# Refining a minibinder against a CesT family Tir chaperone from Duganella

Target sequence: MNNYESLFYEILTLTRSEQLCWHQIGRKENAEIILNPHLVIRQFASDMRLEGNVLGLLLLERRHLYNEEDFFIEPLEERRAELLVLAEGELIASLTEMSVRLARMMELLDLAIDQSNRRLLVQPA

Starting binder, 64 residues: MEAAFIIAAREIRNDRGRKFLQVRAVTADGDTFGITVPANPSPRARRILRRLLRVLFRIARRRQ

Modelled complex:
């Protein structure tokens, strides 16, 4: 298991235990550091502490794209997840289904969606 | 991670002109691994990444 994959599973573990919580932000936020910002459906933000470092986390729900190396095709209807890791405001890496198993990426996304939906149920005072 | 073998790296830009480096590698198990990173990280970002890689190595060892 490589270092980025290990970081991902740490994030997933903390999200499962609700020690790490996600909140929805505008889908057009952070476009300057997103490879395909026009494909973003929803965007979630969180952070975590890792041995004195505060990591910023962005989780994207986006449309799936066929492999672009050979040619561009229209976005597929399938959705995908992408995790951006930031340190001190700077992008460190972006993880996708090429980085970790698709099922785990989608689980993280679904947990973030569920957490955000629970927040929307809070009654105004 | 056991011997990661980089098989491809290509530069790509988003709609805002930001440069990224897409890296493809094969793990010792023969699995393909991909990650996207900034193409020209600042010296500060490089220092932060180096520190984080040490921490991430410890995390990876705990999960084995």
């Amino acid at each position: 298991m490589n270092n980025y994959e290990s970081l991902f599973y740490e994030i997933l573990t903390l999200t499962r235990s609700e020690q790490l919580c996600w909140h929805q932000i505008g889908r057009k936020e952070n476009a300057e550091i997103i490879l395909n910002p026009h494909l973003v459906i929803r965007q979630f933000a969180s952070d975590m502490r890792l041995e004195g470092n505060v990591l910023g986390l962005l989780l994207l729900e986006r449309r799936h794209l066929y492999n672009e190396e050979d040619f561009f095709i229209e976005p597929l209807e399938e959705r995908r997840a992408e995790l951006l890791v930031l340190a001190e405001g700077e992008l460190i890496a972006s993880l996708t289904e090429m980085s970790v198993r698709l099922a785990r990426m989608m689980e993280l996304l679904d947990l973030a969606i569920d957490q955000s939906n629970r927040r929307l149920l809070v009654q105004p005072a | 991670m056991e011997a990661a073998f980089i098989i491809a790296a290509r530069e790509i830009r988003n709609d805002r002109g930001r440069k990224f480096l897409q890296v493809r590698a094969v793990t010792a198990d023969g699995d393909t691994f991909g990650i996207t990173v900034p193409a020209n990280p600042s010296p500060r970002a490089r220092r932060i990444l180096r520190r984080l890689l040490r921490v991430l190595f410890r995390i990876a060892r705990r999960r084995q």

The target, a Tir chaperone (CesT) family protein, offers a site of helices, strands and loops. The binder's third strand forms backbone hydrogen bonds with target Ser94, Met98 and Ser99. Its helix lies across target Leu7, Leu50 and Leu55 and reaches several glutamates, while its first two strands meet the loop around target Leu35.

All structures and binding effects here are computed, not measured, and may be mistaken. Each variant is compared with the reference, the best design so far, which is initially the starting binder.

## V55I

Val55, in the binder's helix, rests against target Leu50 and Glu51. Lengthening it to isoleucine is predicted to leave binding about the same, so the reference stays. Ile55 keeps both partners, and its extra carbon apparently adds little.

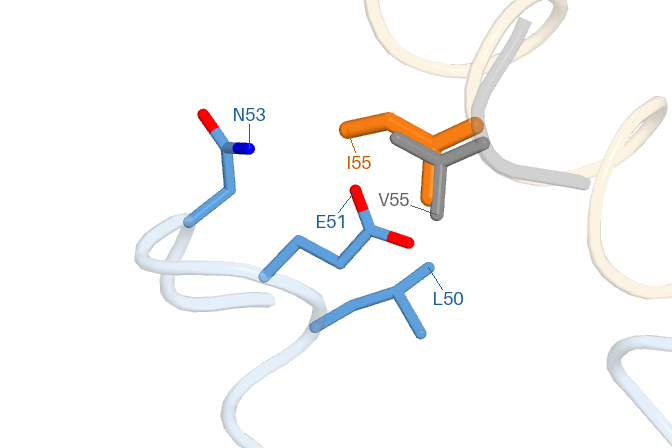
V55I beside target Leu50, Glu51 and Asn53, with the old side chain gray, the new one orange and target residues blue. Each close-up shows one of several predicted models, with close polar atoms joined by dashes; the discussion ignores those that don't recur across predictions.

## L49F

Leu49, also in the binder's helix, only grazes target Tyr4 and Ile92. With phenylalanine here, expected affinity is essentially unchanged. The ring packs against both residues, but closer contact alone does not earn it a place in the reference.

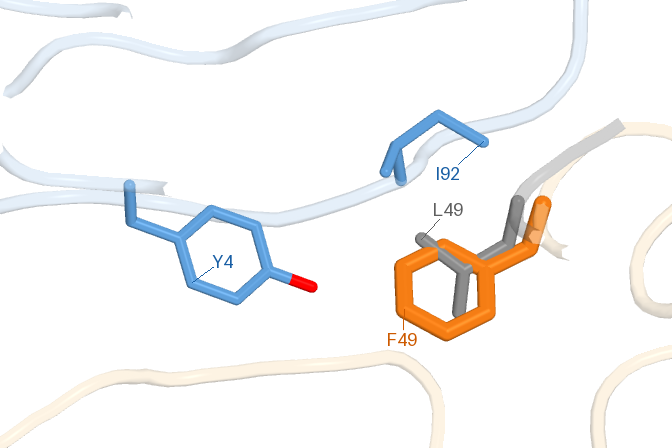
L49F with target Tyr4 and Ile92.

## I35V

Ile35, on the binder's third strand, packs against target Tyr4, Ala93 and Leu95. The valine variant scores level with the reference and is set aside. Val35 retains Tyr4 and Leu95, suggesting that the Ala93 contact is dispensable.

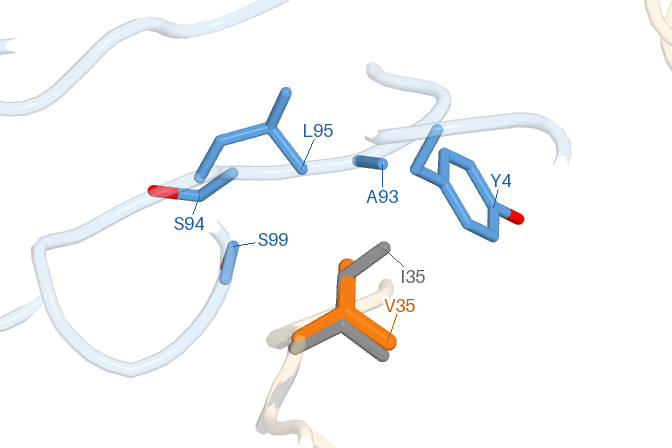
I35V among target Tyr4, Ala93, Ser94, Leu95 and Ser99.

## F57A

Phe57, in the binder's helix, makes only glancing contact with target Asn3. Cutting it back to alanine is predicted to strengthen binding, and this variant becomes the reference. Ala57 brushes Asn3 just as lightly, so the contacts do not explain the gain. Alanine's preference for helices may contribute.

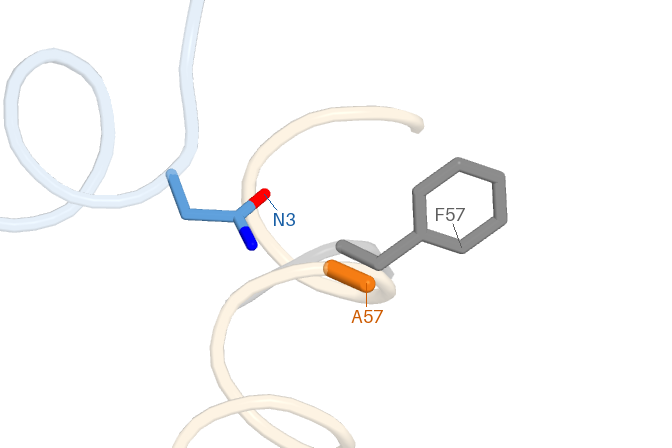
F57A near target Asn3.

## I35Y, L52M and V55N

Binder Ile35 sits on target Tyr4, Ala93 and Leu95, Leu52 on Leu55 and Ile92, and Val55 on Leu50 and Glu51. Together, these mutations are expected to reduce affinity sharply and are dropped.

Met52 additionally reaches target Leu7 and Leu50, but Tyr35 keeps only Tyr4, and Asn55 loses Leu50. A bulky ring on the strand or a polar amide beside leucine could be costly, though neither is tested alone.

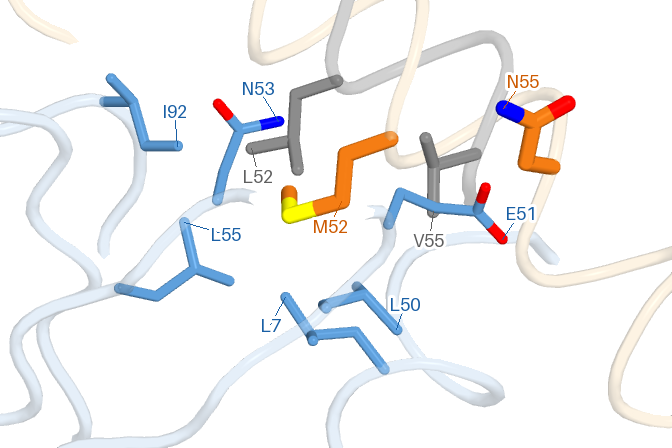
L52M and V55N with target Leu7, Leu50, Glu51, Asn53, Leu55 and Ile92.

## T27D, P41M and I59R

On the binder's second strand, Thr27 lightly touches target Asn2. Its loop residue Pro41 has no stable partner, and its helix residue Ile59 lies against target Ser6 and Leu50. This variant scores above the reference and replaces it, with F57A retained.

Arg59 forms salt bridges with target Glu10 and Glu51, and Met41 packs on Ile92. Asp27 meets Asn2, although it sits near the like charge of target Glu5. Arginine between acidic residues and methionine on a hydrophobic surface are both plausible gains, but their shares cannot be separated.

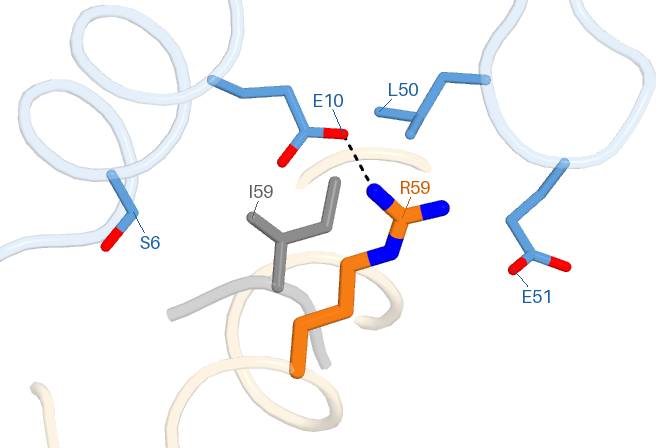
I59R with target Ser6, Glu10, Leu50 and Glu51.

## M1F, I35V and V37S

The binder's Met1 scarcely meets the target's Met1. On its third strand, Ile35 covers target Tyr4, Ala93 and Leu95, while Val37 skims Ile92 and Ala93. The combination is predicted to weaken binding and is discarded.

Phe1 and Val35 both pack on Tyr4, and Ser37 only brushes Ile92. Since I35V alone was neutral earlier, suspicion falls on the other mutations, or on trimming two nearby strand residues at once.

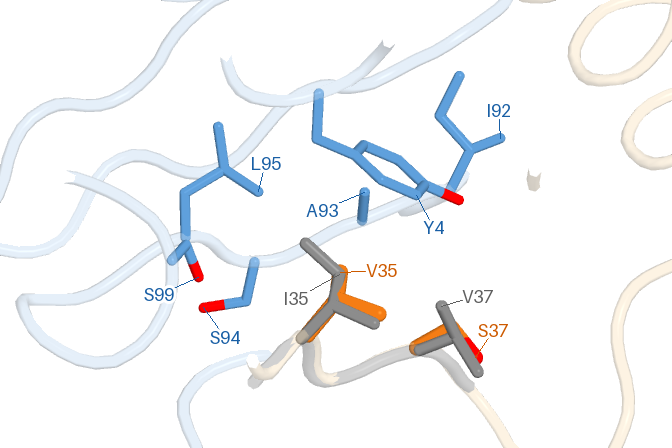
I35V and V37S with target Tyr4, Ile92, Ala93, Ser94, Leu95 and Ser99.

## L49Y

In the current reference, binder Leu49 packs against target Ile92. Tyrosine here scores below the reference and is not kept.

Tyr49 contacts Ile92 and hydrogen-bonds to target Tyr4, but binder Ser42 loses its backbone hydrogen bond to Glu90, and Leu53 comes off Tyr4. Phenylalanine was tolerated in the starting design, so accommodating the hydroxyl may cost more than its bond returns.

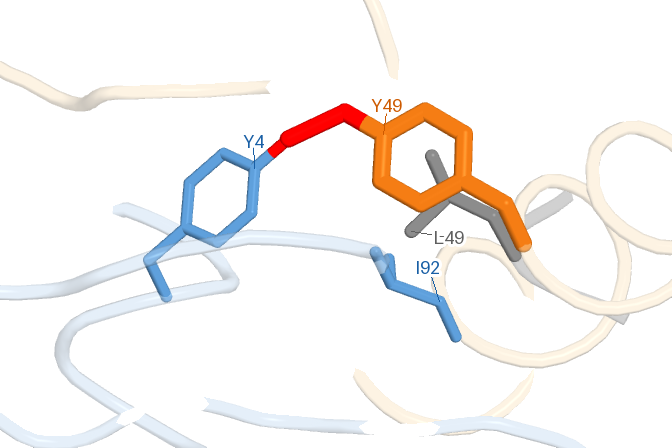
L49Y with target Tyr4 and Ile92.

## E2L

Glu2, near the binder's amino terminus, lies against target Asn3. Leucine makes no appreciable difference to predicted binding, and the reference stands. Leu2 barely reaches Asn3, and binder Arg58 loses its salt bridge to target Glu51, suggesting that neither contact is critical.

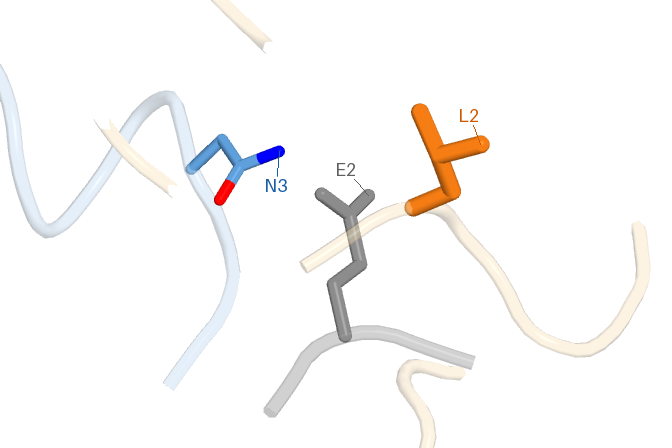
E2L near target Asn3, with the old binder overlaid on the new pose.

## N14R, L53V and R58K

Asn14, on the binder's first strand, hydrogen-bonds to the backbone of target Ala31, Glu32 and Ile34 and touches Leu35. In the helix, Leu53 packs on target Tyr4 and bonds through its backbone to Asn3, while Arg58 pairs with Glu51. A large drop in predicted affinity rules this variant out.

Arg14 packs along target Ile33 to Leu35, but trades the original hydrogen bonds for bonding to the backbone of Ile33. Val53 leaves Tyr4, and Lys58 finds no lasting partner. Losing asparagine's compact fit to the loop is a plausible cause, though the helix mutations may share the blame.

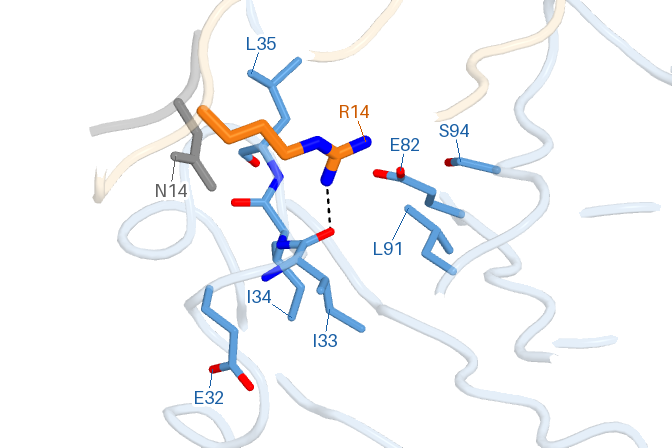
N14R with target Glu32, Ile33, Ile34, Leu35, Glu82, Leu91 and Ser94.

## M1S

The binder's Met1 has only a slight contact with the target's Met1. Serine scores on a par with it and is not adopted. Ser1 merely grazes target Asn3, as expected of a terminus that contributes little.

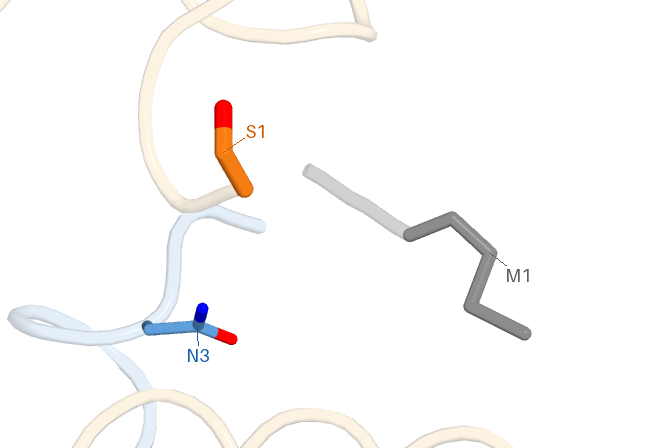
M1S near target Asn3, with the old binder overlaid on the new pose.

## E2R, I35L and L53E

Binder Glu2 touches target Asn3, Ile35 contacts Tyr4, Ala93 and Leu95, and Leu53 packs on Tyr4 with its backbone bonded to Asn3. These mutations are expected to reduce affinity, so the reference holds.

Arg2 still meets Asn3, and Leu35 keeps Tyr4 and Leu95. Glu53 swaps packing on Tyr4 for a hydrogen bond, and binder Ser42 loses its backbone bond to target Glu90. A charge may suit position 53 poorly, but this variant cannot isolate that effect.

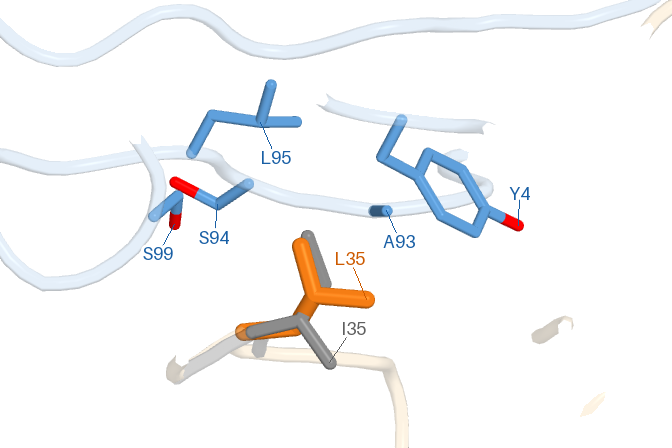
I35L among target Tyr4, Ala93, Ser94, Leu95 and Ser99.

## I35V, I48T and R51D

Binder Ile35 again starts on target Tyr4, Ala93 and Leu95. In the helix, Ile48 rests on target Ala87 and Glu88, and Arg51 skims Glu51 and Asn53. Predicted binding hardly moves, and nothing is carried forward.

Val35 keeps only Tyr4, Thr48 keeps Ala87, and Asp51 just brushes Asn53. Tolerance of even a charge reversal suggests that this part of the helix is permissive.

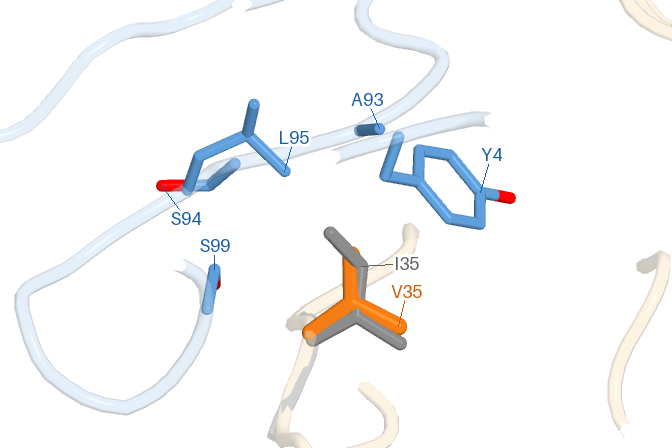
I35V with target Tyr4, Ala93, Ser94, Leu95 and Ser99.

## R13K, R18K and F33V

These mutations span the binder's three strands. Arg13 grazes target Leu35, Arg18 forms a salt bridge with Glu32, and Phe33 packs on Asn2. The variant scores below the reference and is rejected.

Lys13 behaves much like the arginine, but Lys18 gives up the salt bridge and lies against target Ile33. Val33 only skims Asn2 and Met98. The lost ion pair or the missing ring could account for the decline.

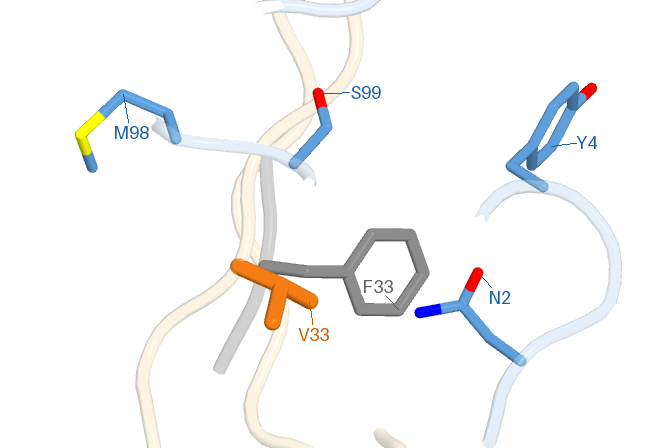
F33V with target Asn2, Tyr4, Met98 and Ser99.

## I35V

Here binder Ile35, packed on target Tyr4, Ala93 and Leu95, is shortened on its own in the current reference. The result is a tie in predicted affinity, and isoleucine stays. Val35 contacts only Tyr4, so the Ala93 and Leu95 contacts both appear expendable.

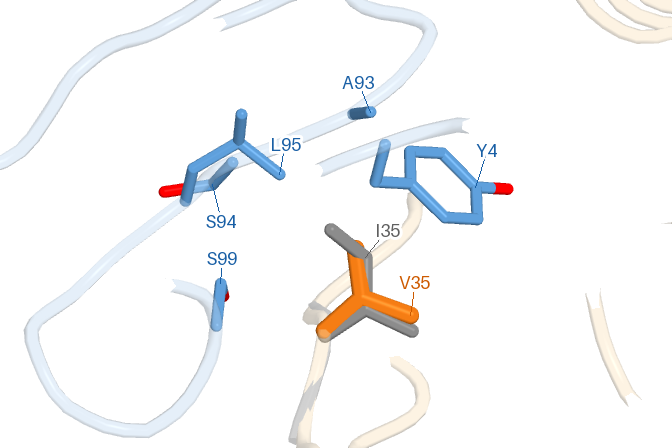
I35V beside target Tyr4, Ala93, Ser94, Leu95 and Ser99.

## M1G

Binder Met1, hardly in reach of target Met1, loses its side chain altogether. Binding is predicted to remain similar, leaving the reference in place. Gly1 has no persistent target contact, which supports a minor role for this position.

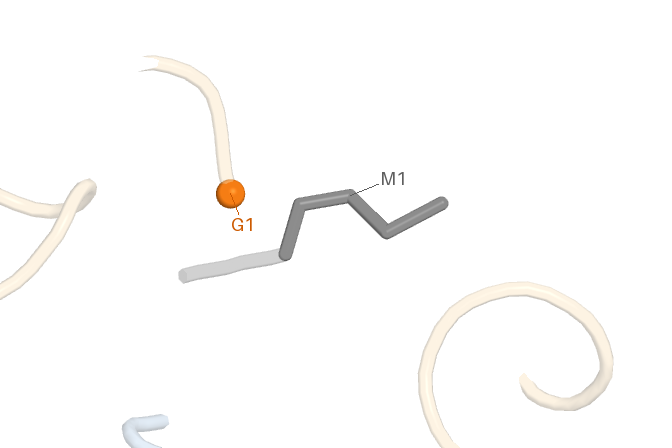
M1G, with no target residue close enough to be drawn.

## L56A

Leu56, in the binder's helix, packs against target Asn3, Leu7 and Leu50. Alanine scores about even with it and is not retained. Ala56 sits against target Ser6 and Leu7, while binder Leu53 loses its backbone bond to Asn3. A methyl group seems sufficient here.

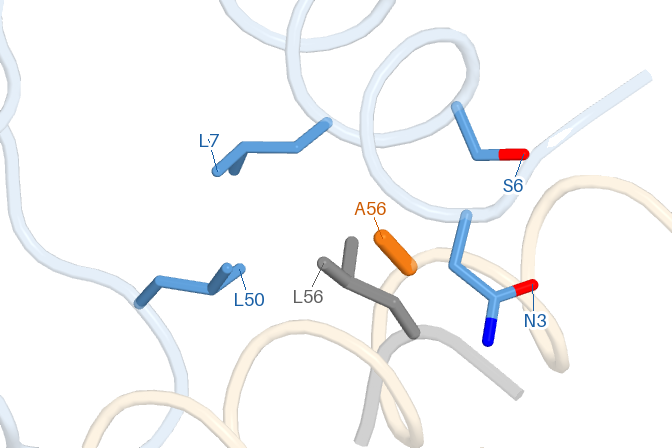
L56A with target Asn3, Ser6, Leu7 and Leu50.

## L52V, L56A and A60E

Along the binder's helix, Leu52 contacts target Leu50 and Leu55, Leu56 contacts Asn3, Leu7 and Leu50, and Ala60 has no steady partner. This combination is expected to enhance affinity and becomes the reference.

Although smaller, Val52 reaches target Leu7 and Asn53 as well as Leu50 and Leu55. Ala56 meets Ser6 and Leu7, and Glu60 packs on target Met1 and Ser6. Binder Leu53 also gains Leu7, and Arg59 gains Leu50. Smaller side chains may let the helix settle more snugly. Because L56A alone was neutral, the gain probably requires L52V, A60E or both.

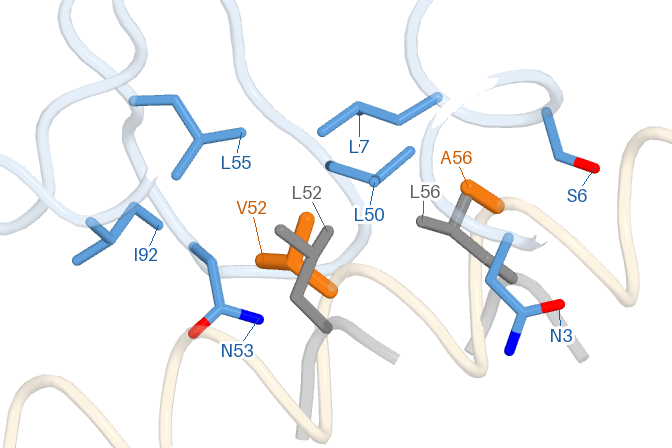
L52V and L56A with target Asn3, Ser6, Leu7, Leu50, Asn53, Leu55 and Ile92.

## The final design

The best design overall carries T27D, P41M, L52V, L56A, F57A, I59R and A60E. It scores far above the starting binder, and its interface is modelled with confidence.

Final sequence: MEAAFIIAAREIRNDRGRKFLQVRAVDADGDTFGITVPANMSPRARRILRRVLRVAARRERRRQ

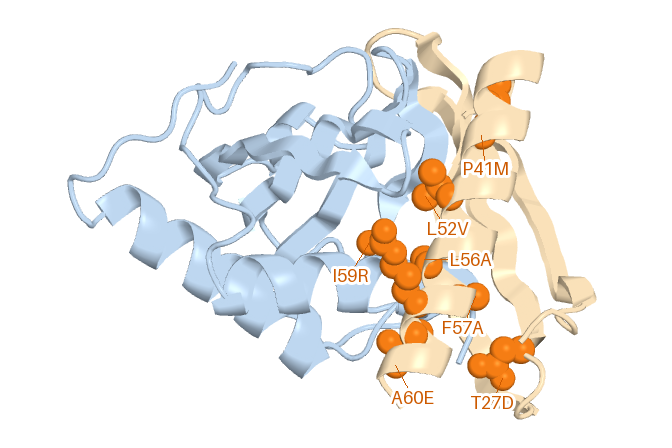
The final complex, with the target pale blue, the binder pale orange and side chains that differ from the start as orange spheres.

## What this target wants from a binder

The predictions favor a strand bonded to target Ser94, Met98 and Ser99 through the backbone of binder Gly34 and Thr36, with isoleucine or valine at position 35 against target Tyr4. At the target's loop, the best design keeps binder Asn14 for backbone hydrogen bonds and Ile12 and Phe20 for packing on Leu35.

On the helix, they favor modest hydrophobic side chains facing the target's leucines: Val52, Leu53, Val55 and Ala56, with alanine also at the peripheral position 57. Binder Leu49 and the loop's Met41 cover target Ile92. Around this core, Arg44, Arg58, Arg59 and Arg63 complement target Glu88, Glu51 and Glu10. Several of these choices arrived in groups or were never varied, so their individual worth is uncertain.

The clearest thing to avoid is tyrosine at binder position 49. Tyrosine at 35, polar residues at 37, 53 or 55, and replacements for Asn14, Arg18 or Phe33 also warrant caution, though they appear only in combinations predicted to weaken binding. Single mutations at the binder's first two positions offer no predicted benefit.